Client: The target is a transcriptional regulator with an XRE-family HTH domain.

Target sequence: MLDTDAIRRRISELGLSQAQVAIACGMTQPHLSKILSNAVKPGKKATSALEAWLSGEKATSTVDQLGRLAARLEATTPAKRMHVMQFLATLERLL

Starting minibinder: SRKLTIEELERLQREFAYKLFGPEAAAAIEAEAEAEADEEASEDVLLYRLIMNFSMSVVLEANQ

Consultant: Every structure and every effect on binding here comes from computation, not from experiment.

Client: Does L9Y/M56W in the binder raise, lower or preserve binding?

Consultant: It lowers predicted binding sharply. Binder M56 rests against target A19 and I23, while L9 grazes target L91. The mutant has no reliable bound arrangement. The larger rings may not fit, but neither can be blamed alone.

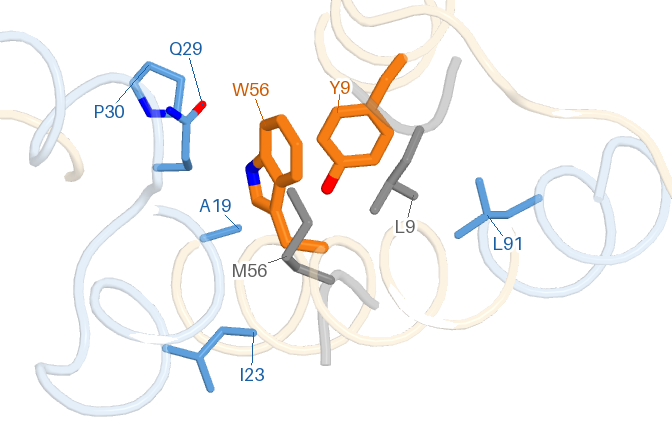
M56W and L9Y near target A19, I23 and L91, with old side chains gray, new ones orange and target residues blue. In every panel, a dashed line is a polar contact in that particular model; some don't hold up in repeat predictions, and the text doesn't count them.

Client: Does F16L/L50P/I51V make the binder stickier?

Consultant: No, it is predicted to be far less sticky. Binder F16 and I51 share target V84 and F87, and L50 lies against target R68, L69 and R72. The mutant cannot be placed confidently. Smaller side chains probably thin the hydrophobic packing, and proline may distort the binder's third helix.

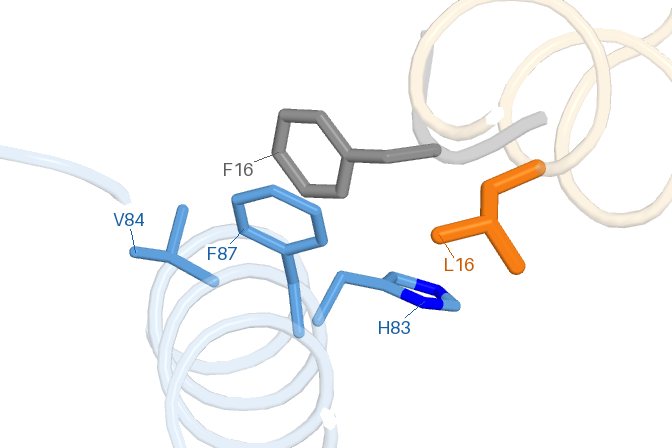
F16L overlaid on the earlier design's pose, beside target H83, V84 and F87.

Client: Is L12F/D44H an upgrade over the starting design?

Consultant: No, it's a predicted downgrade. Binder L12 only brushes the target, whereas F12 packs against target F87, T90 and L91. However, H44 replaces a salt bridge to target K80 with a hydrogen bond, and binder E43 loses its bridge to target R72. Those losses may outweigh the added packing.

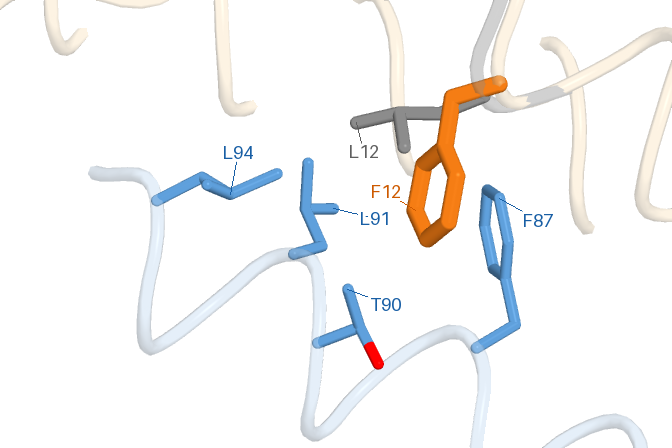
L12F with target F87, T90, L91 and L94.

Client: Which binds more strongly, S1G/L9K/A33P or the starting design?

Consultant: The starting design, by a wide computed margin. The original residues only skim target L95, L91 and H31, and the mutant's placement is uncertain, so contacts explain little. A charge near hydrophobic surface, or proline in the binder's second helix, could be responsible.

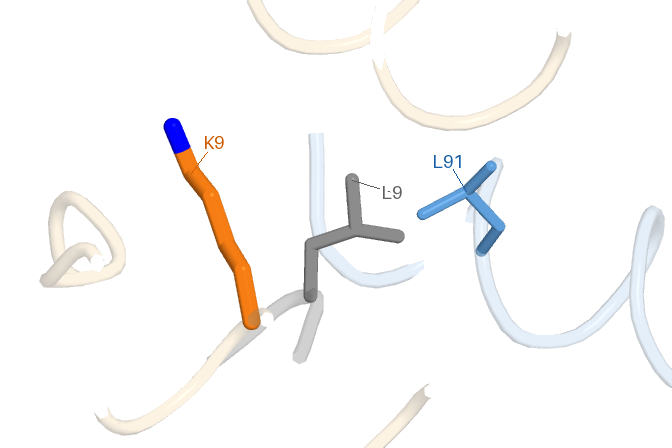
L9K beside target L91.

Client: Up, down or flat: how does F16Y/L20I/A33Y affect binding?

Consultant: Up, in the prediction. Binder Y16 keeps its ring against target F87, exchanges target H83 and V84 for Q86, and hydrogen-bonds to target T90. I20 retains target K80 and H83 and picks up V84. Where A33 grazes target H31, Y33 packs against it and hydrogen-bonds to the backbone of target T28. Binder L12 also settles onto target F87, T90 and L91. Tyrosine plausibly suits these sites by combining a ring with a hydroxyl, though no mutation earns the credit alone. All three carry forward in the best design so far.

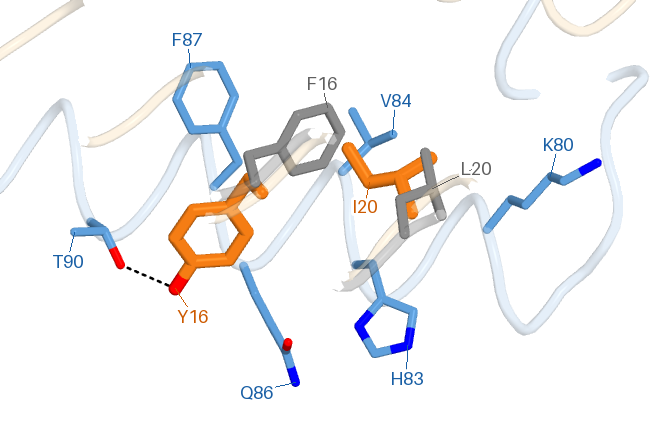
F16Y and L20I with target K80, H83, V84, Q86, F87 and T90.

Client: Does adding E43W/S55F raise, lower or preserve binding?

Consultant: It greatly lowers modelled binding. Binder E43 forms a salt bridge with target R72, and the small S55 sits against target F87. No dependable complex emerges for the mutant. Tryptophan cannot supply the negative charge, and phenylalanine may crowd the serine's space.

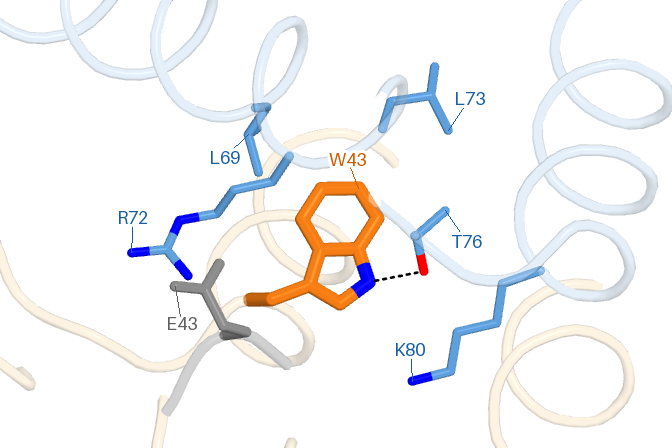
E43W among target L69, R72, L73, T76 and K80.

Client: Does E30A/S57Q make it stickier?

Consultant: No, it is expected to be less sticky. A30 gives up the salt bridge from binder E30 to target K34. Q57 hydrogen-bonds to target T62 and Q65 but lacks serine's packing against target I23. Binder Y33 and E34 also lose packing with target H31, suggesting a looser second helix.

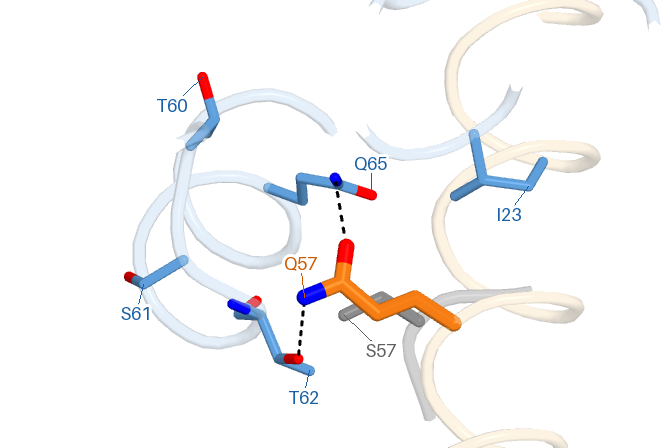
S57Q with target I23, T62 and Q65.

Client: Is D44W/M52N an upgrade over the best design so far?

Consultant: No, it's a computed downgrade. Binder D44 pairs with the charge of target K80, which W44 hardly contacts. M52 covers target T28 and P30, while the shorter, polar N52 just reaches T28. Losing either the salt bridge or the packing could explain the decline.

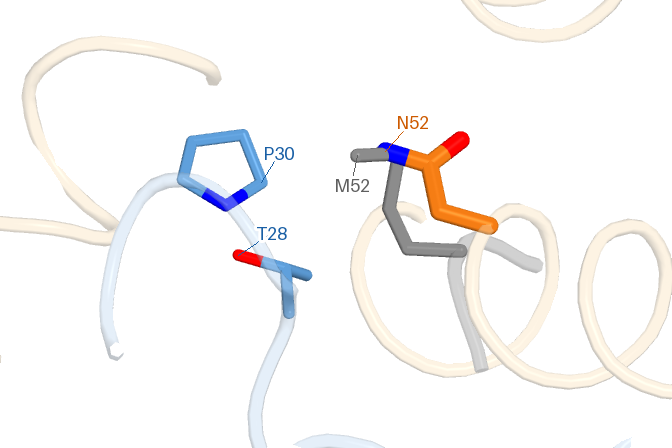
M52N beside target T28 and P30.

Client: How does L9F/E36K rank against the best design so far?

Consultant: The best design so far is predicted to bind much more strongly. F9 improves on leucine's light contact with target L91. But binder E36 hydrogen-bonds to the backbone of target K44, K45 and A46, and K36 holds no lasting contact. A carboxylate can accept hydrogen bonds from backbone amides, which lysine's side chain cannot, so E36K is the likelier cause.

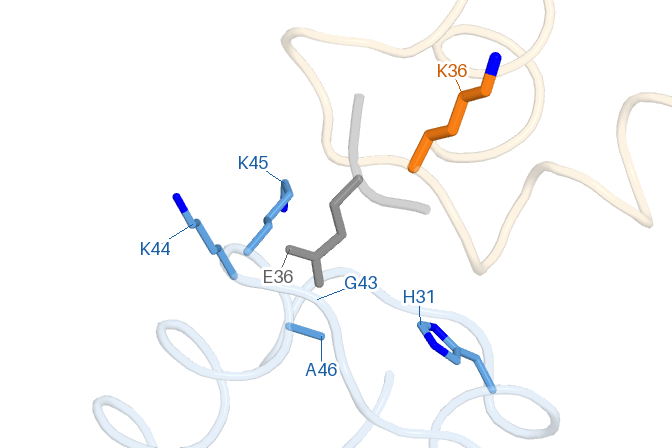
E36K with target G43, K44, K45 and A46.

Client: Is binding up, down or flat with I6Q/L12P/L60F?

Consultant: Down, as modelled. Q6 gains a hydrogen bond to target Q29 where I6 has no stable partner. However, P12 keeps target F87 while losing T90 and L91, and F60 abandons leucine's contacts with target A19, Q20 and I23. The new bond apparently cannot repay that packing, and proline may strain the binder's first helix.

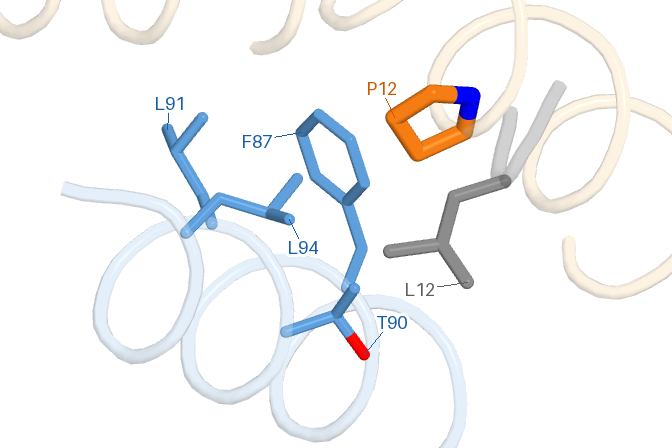
L12P near target F87, T90, L91 and L94.

Client: Does E34D/D44S raise, lower or preserve binding?

Consultant: It lowers predicted binding. Binder E34 lies against target H31 and forms a salt bridge with target K34, whereas D34 merely brushes target K41. Aspartate keeps the charge but seems too short. S44 trades the salt bridge to target K80 for a hydrogen bond, and binder E36 loses part of its hold on the target backbone.

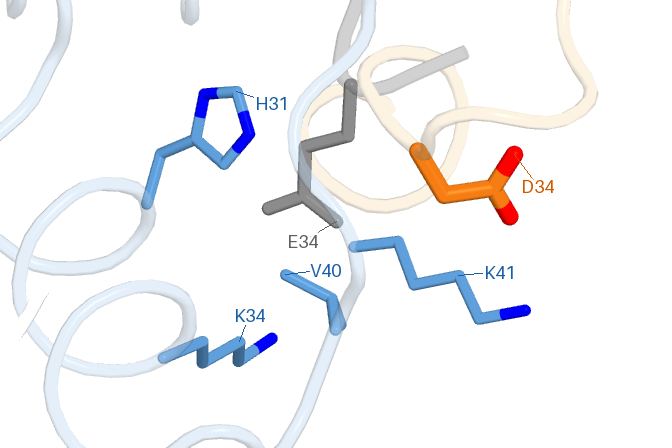
E34D with target H31, K34, V40 and K41.

Client: Is the binder stickier with L4R/L9E/F21H?

Consultant: No, far less sticky, by the prediction. Binder L4 nestles against target L94 and L95, L9 skims target F87 and L91, and F21 grazes target K80. The mutant has no trustworthy placement. Putting charges beside hydrophobic target surface is a plausible cause, though the binder's own fold could also suffer.

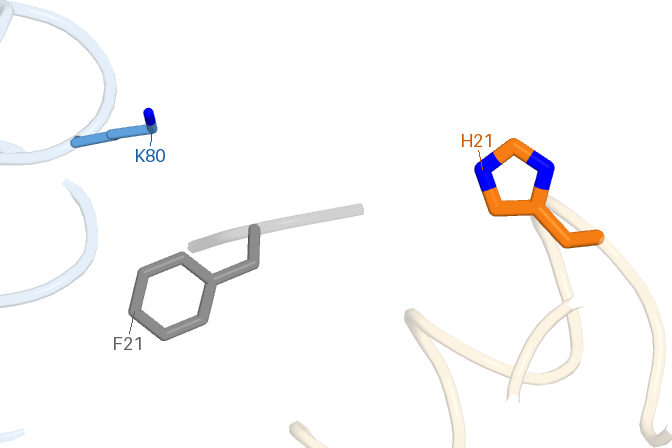
F21H overlaid on the earlier design's pose, beside target K80.

Client: Is I20V/L46Q an upgrade?

Consultant: No, it's a large predicted downgrade. Binder I20 spans target K80, H83 and V84, but V20 keeps only H83. Binder L12 also loses its packing. Q46 retains leucine's contact with target R72 and adds a hydrogen bond, so the visible losses point toward the first helix, where even one missing carbon may matter.

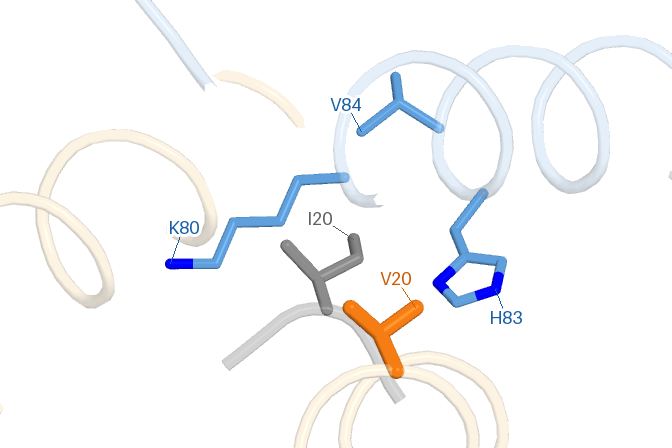
I20V with target K80, H83 and V84.

Client: Which binds more strongly, Y48R/F54L or the best design so far?

Consultant: The best design so far, by a large modelled margin. Binder F54 sits among target T62, Q65, L66, L69 and L88, of which L54 reaches only Q65 and L66. R48 also loses tyrosine's contact with target T28. Leucine probably underfills that site, although both mutations may contribute.

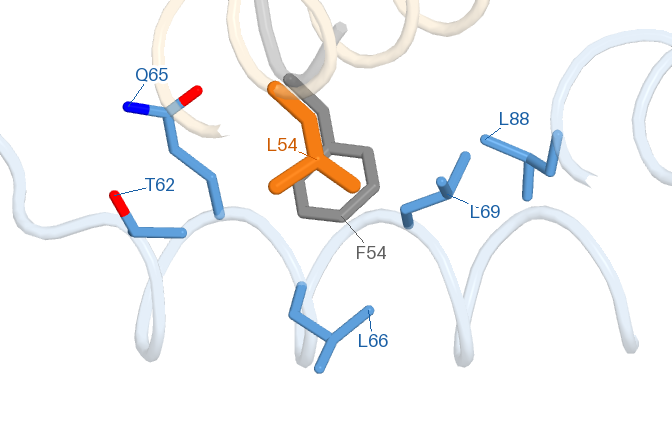
F54L among target T62, Q65, L66, L69 and L88.

Client: Up, down or flat for L50D/I51L?

Consultant: Predicted binding goes up. D50 preserves leucine's contacts with target R68, L69 and R72 and adds a salt bridge to R72. L51 keeps isoleucine's contacts with target V84 and F87 and also reaches L69. Binder L47 and A62 gain packing, although binder F54 loses a backbone hydrogen bond to target Q65. An acid plausibly suits the neighboring arginines, but the mutations' effects cannot be separated. Both carry forward.

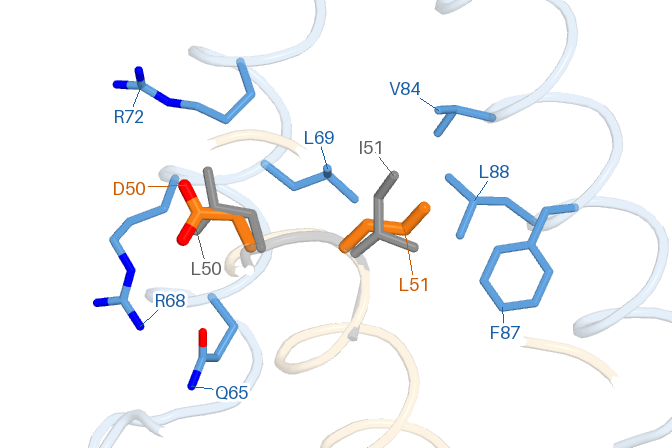
L50D and I51L with target R68, L69, R72, V84 and F87.

Client: Does T5S/E61L raise, lower or preserve binding?

Consultant: It raises computed binding, and both mutations are kept. Neither T5 nor S5 contacts the target consistently. Binder E61 hydrogen-bonds to target T62, which L61 only brushes. The contacts do not explain this gain.

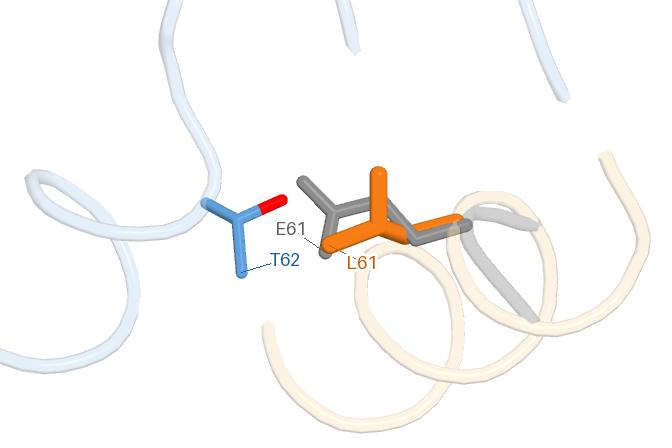
E61L beside target T62.

Client: Which design is best overall?

Consultant: The one carrying T5S/F16Y/L20I/A33Y/L50D/I51L/E61L. It is predicted to bind far better than the start, with a confidently modelled interface.

Final sequence: SRKLSIEELERLQREYAYKIFGPEAAAAIEAEYEAEADEEASEDVLLYRDLMNFSMSVVLLANQ

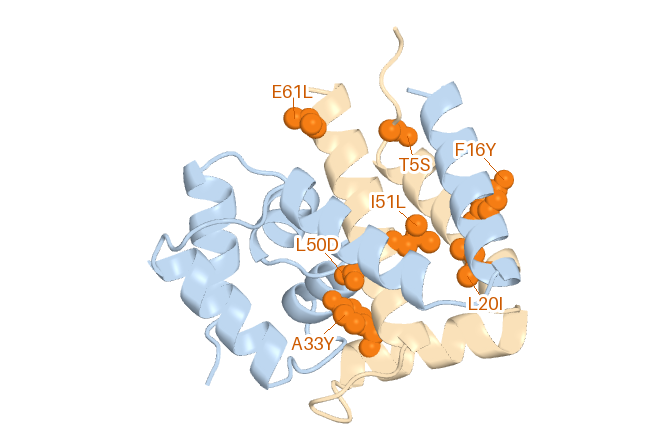
The whole final complex, with the target pale blue, the binder pale orange and side chains that differ from the start as orange spheres.

Client: What does this target want from a binder?

Consultant: The predictions favor closely fitted hydrophobic packing. Binder L12, Y16, I20 and L51 cover the surface around target V84 and F87, and the ring of binder F54 sits by target L66, L69 and L88. Binder L4 meets target L94 and L95, binder Y33, Y48 and M52 surround target T28, and binder M56 and L60 cover target I23. Tyrosines at binder positions 16 and 33 supply hydrogen bonds as well.

They also favor acids facing the target's basic residues: binder E30 and E34 at target K34, binder E43 and D50 at target R72, and binder D44 at target K80. Binder E36 holds the target backbone from K44 to A46.

In the binder, the predictions argue against helical prolines, charges at positions 4 and 9, shorter side chains at 20, 34 and 54, bulky rings at 55, 56 and 60, and removal of those acids. Every mutant combines mutations, so each single-position preference remains an inference.